# A minibinder against a DUF305 domain-containing protein

The binder covered a mostly helical surface of a DUF305 domain-containing protein from Candidatus Saccharibacteria. Methionines, leucines and aromatic rings made much of this surface nonpolar, with histidines, glutamines and acidic residues set among them.

Target sequence: MMDHSAMGMMDEMAGMNSALEGKTGDEFDKAFIEQMIMHHQSAIDMAVPGEKNAQHQELKDLTKAVVSAQTQEIKQMKQWQKDWVYEN

Starting sequence of the 90-residue minibinder: MSPKERELLAKIEELKKDPGAADILAIAERNNRLILGLSRFAEKHPPDSADSIFARELADNHIETVEAFIALAKIKIAEREAKKGKKNNN

Backbone model:
């Protein structure tokens, strides 16, 4: 019987469960980062129109902050992909 | 701070005690701050306004990010502890 904590973690990652299921170690890390990069790009695509289309300047500024942060996180994750490549 | 934001922040702060997941949790923390800003904006405006709806949708997307990185942090900490157990013959 699966532990309640393990079930909770899988629910938290529901949008990624099938891509990550059965993977461990390096295989899991690679799949996770690929999925998160795709998720981040989708968030950027969602947010970009908000800078132009939002009526309130506060929301335009928040949208800009989202795009900036997500872009930097993609760069960080791509660096992790390079750093996680094994020498052997 | 909403109950969800408080819950996520508490999980992040507890997990940050383990330095092996620090970079992962920094991402989760940054995204949690974006959720806070978007949620506060949405609360100040009519809930059926286009701006409020958009802000809530974007905040929901970031909740997914925070939850995913919290889960990854837990997995990495558990993997590290399992390896320590294997190498530490008691």

All structures and binding effects here came from a prediction model, so they are plausible estimates rather than measurements.

Binder helix 2 ran from target W80 and E73 toward target L62 and E58. Helix 3 ran back past target M46 and H39 to target F32 and F28. Each round made one change to the reference, the best design up to that point, and was compared with it.

## Helix 3 and the adjoining polar patch

Round 1 made N61T in helix 3, where the binder's asparagine rested against target M46. Predicted affinity was essentially unchanged. Threonine met the same methionine, which suggests that either small polar side chain could supply this contact.

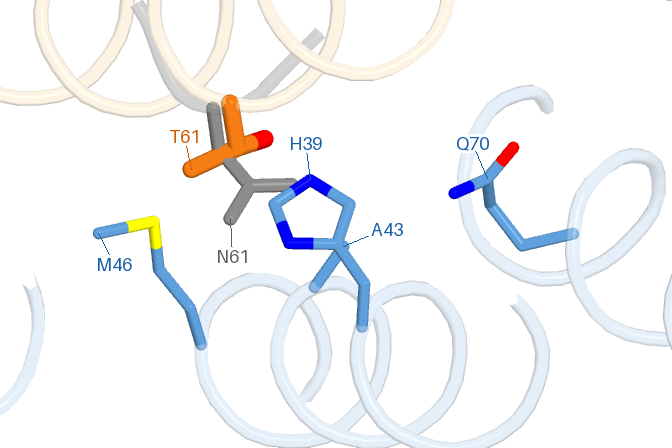
N61T near target H39, A43, M46 and Q70, with the old side chain in gray, the new one in orange and target residues in blue. The close-ups each come from a single predicted structure, whose polar contacts are dashed; a bond that most other predictions lack is treated as absent in the text.

In round 2, L72F replaced a helix 3 leucine that lay against target F28 and F32. The change was computed to be favorable and became part of the reference. Phenylalanine kept both aromatic partners and also reached target D29. Elsewhere, binder F69 gained contact with target M77 and binder I75 with target M10, while binder T65 lost target M36. The larger, flat ring probably filled this aromatic patch more fully.

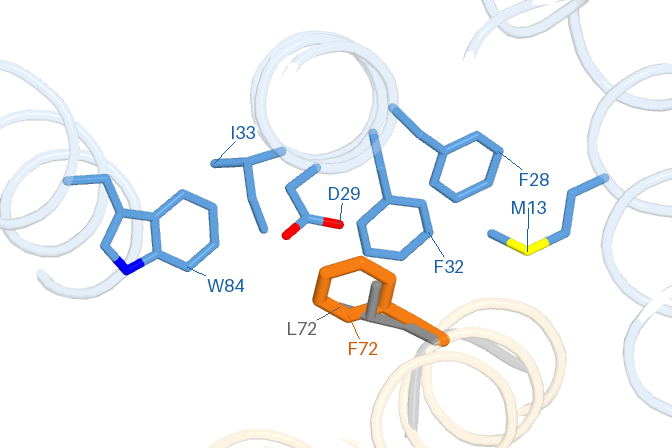
L72F with target F28, D29, F32 and their neighbors.

Round 3 tested E64S, removing a helix 3 glutamate that hydrogen-bonded to target H39. The variant was predicted to bind about as tightly as the reference. Serine only grazed H39, and binder D51 traded its packing against target H56 for a hydrogen bond. The glutamate's bond apparently contributed little on balance.

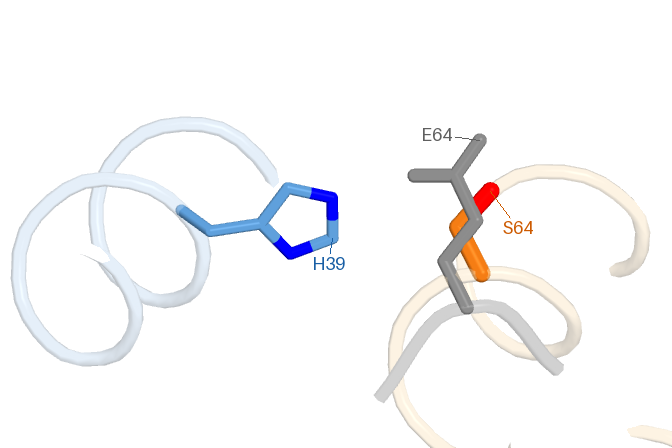
E64S beside target H39.

Binder N31, in helix 2, formed a hydrogen bond with target E73, and round 4 changed it with N31L. The computed effect was neutral. Leucine gave up that bond and leaned on target Q70, which also gained a hydrogen bond from binder H62. Binder I27 lost contact with target Q76, and binder E64 lost its bond to target H39. The gains and losses may have canceled.

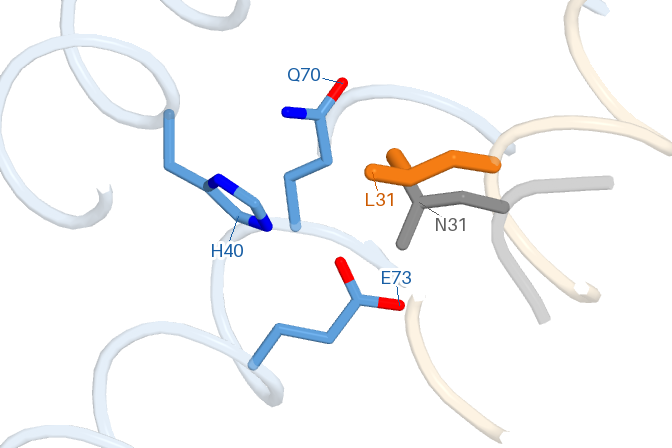
N31L among target H40, Q70 and E73.

Round 5 introduced I75L toward the end of helix 3, where isoleucine touched target M10 and F28. Predicted affinity held steady. Leucine retained F28 but not M10, so the methionine contact was probably of little value.

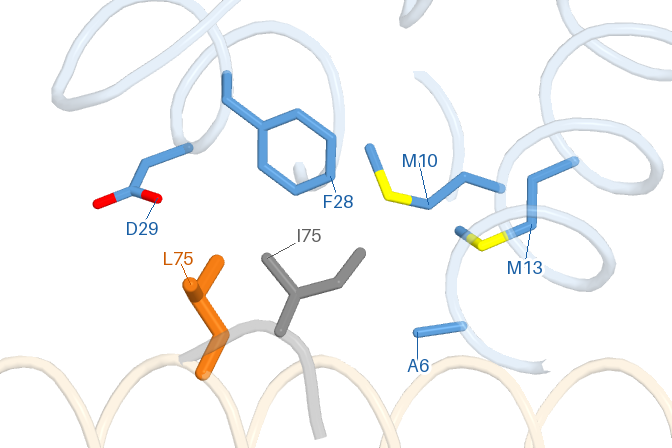
I75L near target M10, M13, F28 and D29.

## The center and edges of the interface

In round 6, L58I altered a central helix 3 leucine that sat against target M46 and A47. The complex was predicted to be about as stable as before. Isoleucine kept those partners and added target V66. Its branching close to the backbone is less suited to a helix, which may have offset the extra contact.

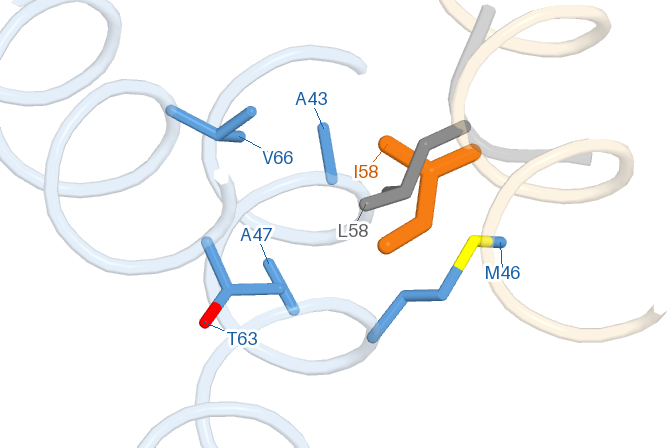
L58I surrounded by target A43, M46, A47, T63 and V66.

Round 7 made K44H at the end of helix 2, where lysine formed a salt bridge with target E58. There was no appreciable shift in predicted affinity, although histidine found no lasting partner on the target. Salt bridges at an interface's edge compete with water and often add little, as may have been true here.

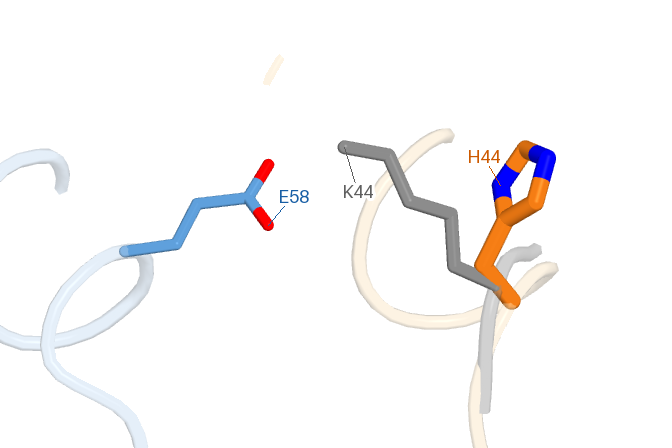
K44H and target E58.

Binder A71 in helix 3 touched target M13, and round 8 enlarged it with A71V. The change was computed to be neutral. Valine stayed against M13, and binder N61 picked up a contact with target A43. The added bulk reached no new partner itself, which may explain the lack of benefit.

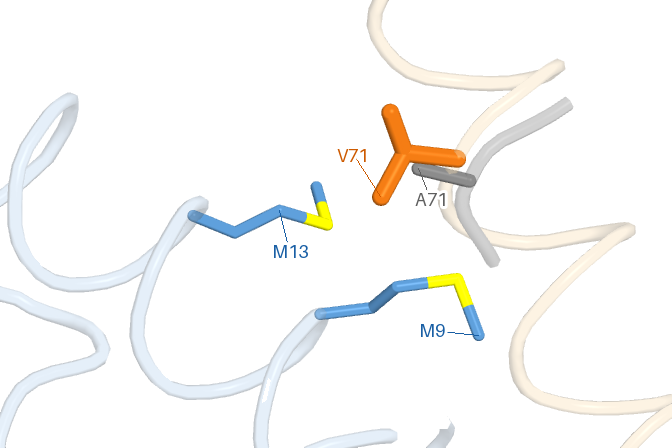
A71V beside target M9 and M13.

Round 9 tried I24M in helix 2, where isoleucine only brushed target W80. Predicted binding remained comparable to that of the reference. Methionine settled against the tryptophan and binder N61 reached target A43, but binder F69, A71 and I75 lost their contacts with target M77, M13 and M10, respectively. A local gain was perhaps balanced by looser packing along helix 3.

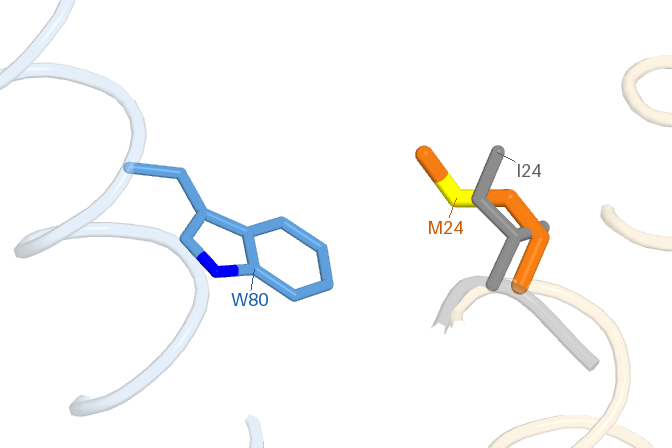
I24M next to target W80.

In round 10, G37S added a side chain at a helix 2 glycine that had marginal contact with target L62. Predicted affinity neither rose nor fell appreciably. Serine also just skimmed L62, and a small hydroxyl group presumably had little to offer a leucine.

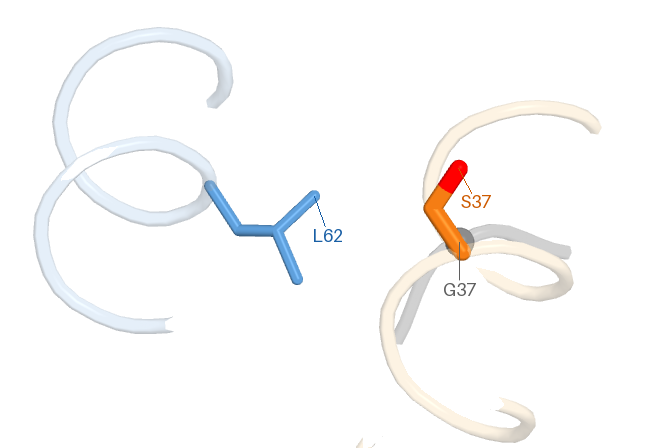
G37S next to target L62.

## The surface around target M46

Round 11 made N61H, replacing the helix 3 asparagine that lay against target M46. The variant was predicted to bind more tightly and became the reference, now carrying L72F and N61H. Histidine fitted against target H39, S42, A43 and M46 and hydrogen-bonded to the backbone of H39 and A43. Binder F54, A71 and K74 lost contact with target A47, M13 and M9, respectively. The ring probably combined reach, packing surface and polar atoms in a way that asparagine and threonine could not.

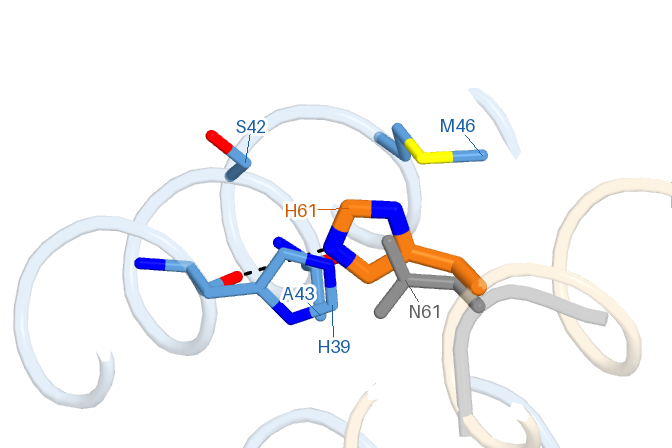
N61H with target H39, S42, A43 and M46.

Binder F54, early in helix 3, lay among target M46, G50, L59 and T63. Round 12 gave it a hydroxyl with F54Y, and predicted affinity stayed level. Tyrosine preserved the packing and added hydrogen bonds to the backbone of target M46, A47 and G50, while binder L58 lost contact with target V66. The new bonds may only have repaid the cost of taking the hydroxyl out of water.

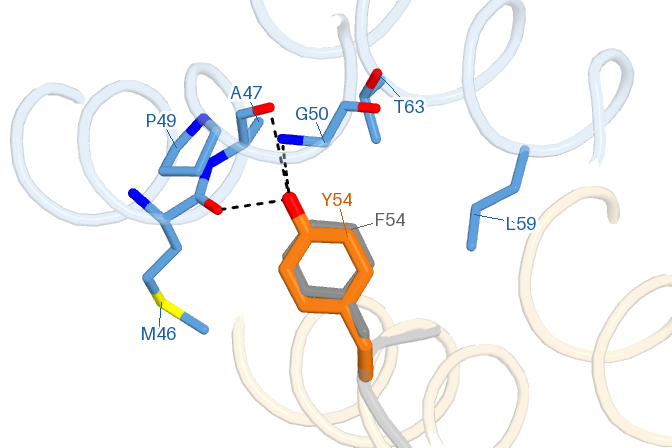
F54Y among target M46, A47, P49, G50, L59 and T63.

Round 13 tested E57A on a helix 3 glutamate that scarcely reached target M46. The computed effect was negligible. Alanine's contact with M46 was similarly faint, suggesting that the acidic group had done little for the interface.

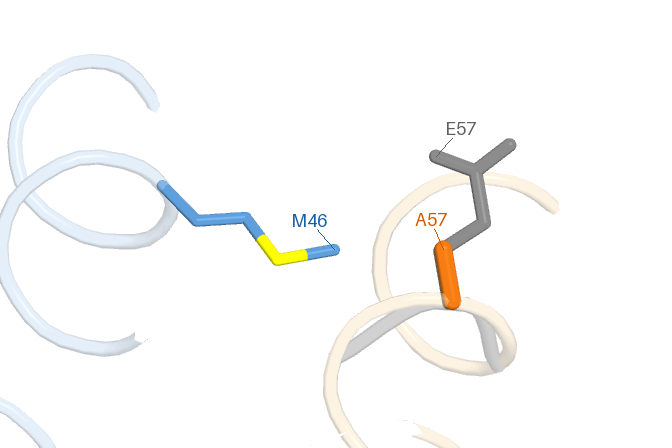
E57A beside target M46.

## Polar contacts and outlying positions

Round 14 made N31T at the helix 2 asparagine that hydrogen-bonded to target E73. Predicted affinity fell, and the change was dropped. Threonine made only glancing contact with target Q70 and E73. Binder F54 also lost target T63, and binder H61 lost its bond to the backbone of target A43. Unlike leucine, threonine seems to have surrendered the E73 bond without supplying packing in return.

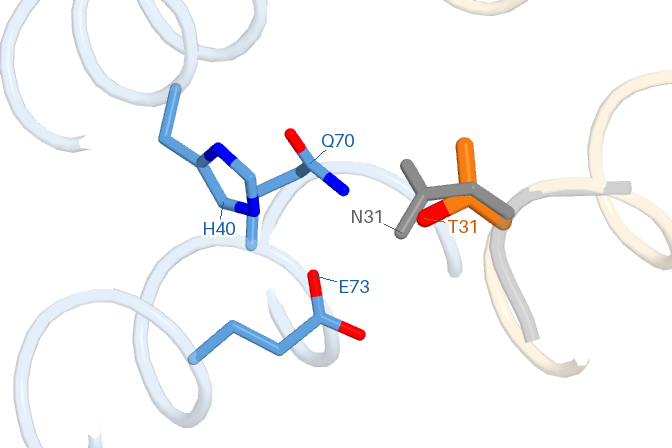
N31T near target H40, Q70 and E73.

In round 15, E64Q removed the charge from the helix 3 glutamate that both touched and hydrogen-bonded to target H39. The variant was predicted to bind much like the reference. Glutamine stayed against H39 without the bond. Together with the serine result, this suggested that the bond was dispensable.

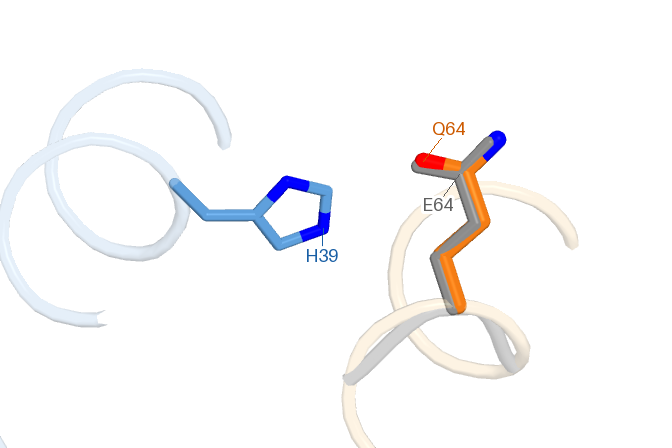
E64Q beside target H39.

Round 16 introduced R6K in helix 1, where arginine had no persistent contact with the target. The change was computed to be neutral. Lysine likewise stayed clear of the target, and keeping a positive charge away from the interface presumably disturbed little.

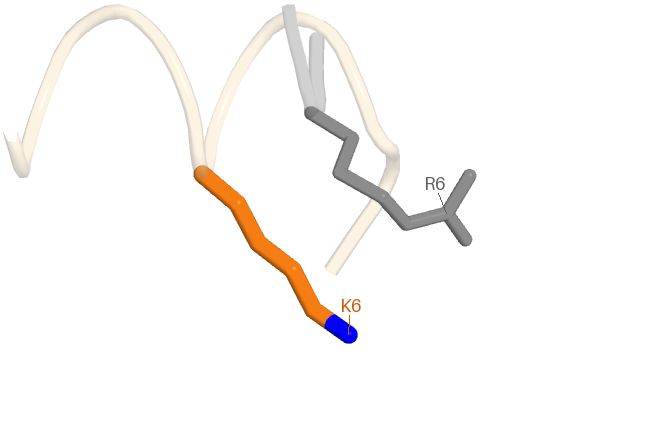
R6K, with no target residue close enough to be drawn.

Binder K74 in helix 3 had no stable target partner in the reference when round 17 made K74R. The predicted stability of the complex was about the same. Arginine found no partner either, and a contact between binder F69 and target H40 disappeared at no evident cost.

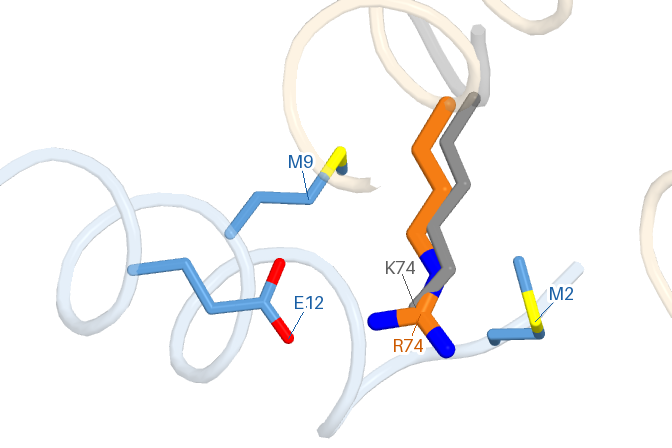
K74R with target M2, M9 and E12.

Round 18 tested N31D, exchanging the helix 2 amide that bonded to target E73 for an acid of similar shape. The change was predicted to destabilize the complex and was not kept. Aspartate placed its negative charge close to E73, probably turning an attraction into a repulsion. Binder R30 lost its hydrogen bond to target Q76, and binder H61 its bond to the backbone of target A43. New contacts from binder T65 to target M36, and from binder A71 and F72 to target M13, did not make up the difference.

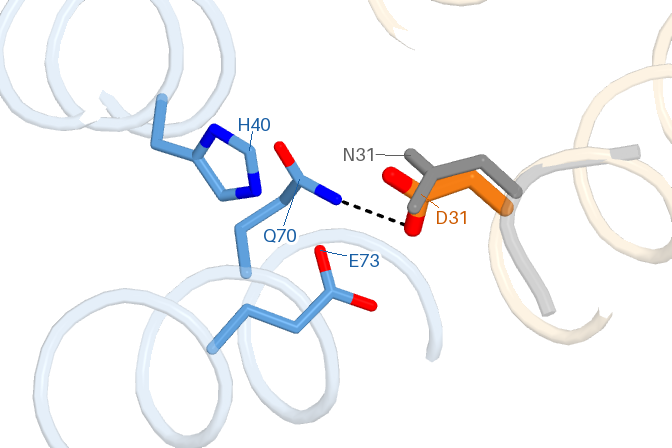
N31D near target H40, Q70 and E73.

In round 19, E57Q replaced the helix 3 glutamate at the fringe of target M46. Predicted affinity was effectively unchanged. Glutamine remained at that fringe, and binder F69 lost contact with target H40. As with alanine, the side chain was probably too loosely engaged to matter.

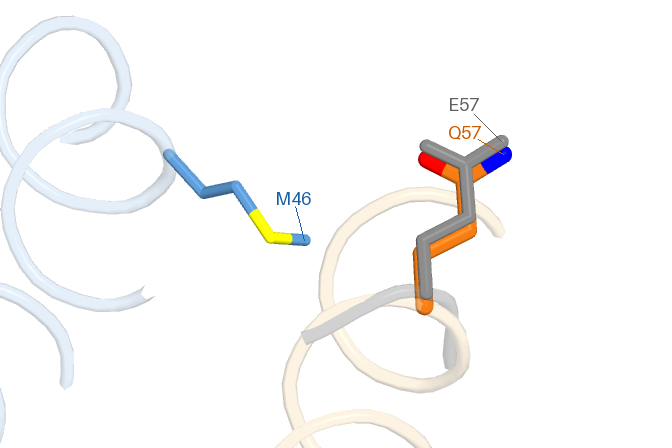
E57Q beside target M46.

## The whole interface

The best design overall was the one from round 11, which carried L72F and N61H. It was predicted to bind far more tightly than the starting design, and its interface was modelled with confidence.

Final sequence: MSPKERELLAKIEELKKDPGAADILAIAERNNRLILGLSRFAEKHPPDSADSIFARELADHHIETVEAFIAFAKIKIAEREAKKGKKNNN

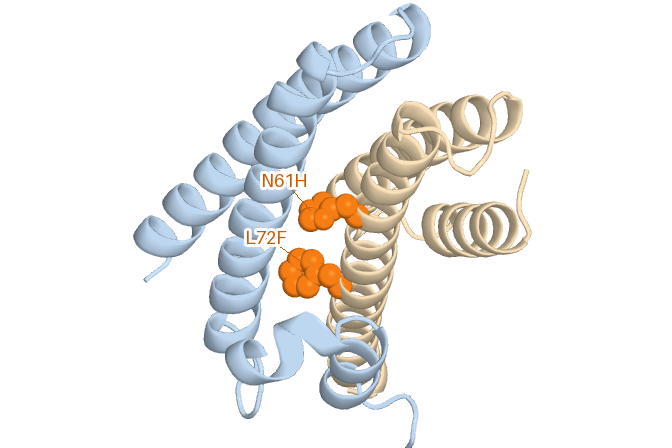
The final complex, with the target in pale blue, the binder in pale orange and the side chains changed by N61H and L72F as orange spheres.

Against this target, the predictions favored rings at two helix 3 positions. At binder position 72, phenylalanine was preferred to leucine against target F28 and F32. At position 61, histidine was preferred to asparagine or threonine, probably because it could lie along the target helix from H39 to M46 and also bond to its backbone.

The rest of the modelled interface was largely nonpolar. Binder I27 met target W80, binder L34, L38 and F41 covered target L62, V66 and their neighbors, and binder A68 and F69 covered target F32 and M36. Binder R30 formed a salt bridge with target E73, and binder D51 bonded to the backbone of the target's Q55 and H56 loop. None of these was varied, so their individual importance is unknown. Binder positions 54, 58 and 75 each accepted a similar aromatic or aliphatic side chain without predicted gain.

At binder position 31, the predictions favored either asparagine bonded to target E73 or, about equally, leucine against target Q70. They argued against threonine, which engaged neither well, and against aspartate, which brought a like charge beside E73. The changes tried at binder positions 6, 24, 37, 44, 57, 64, 71 and 74 made little computed difference, and an extra contact or hydrogen bond did not by itself ensure higher predicted affinity.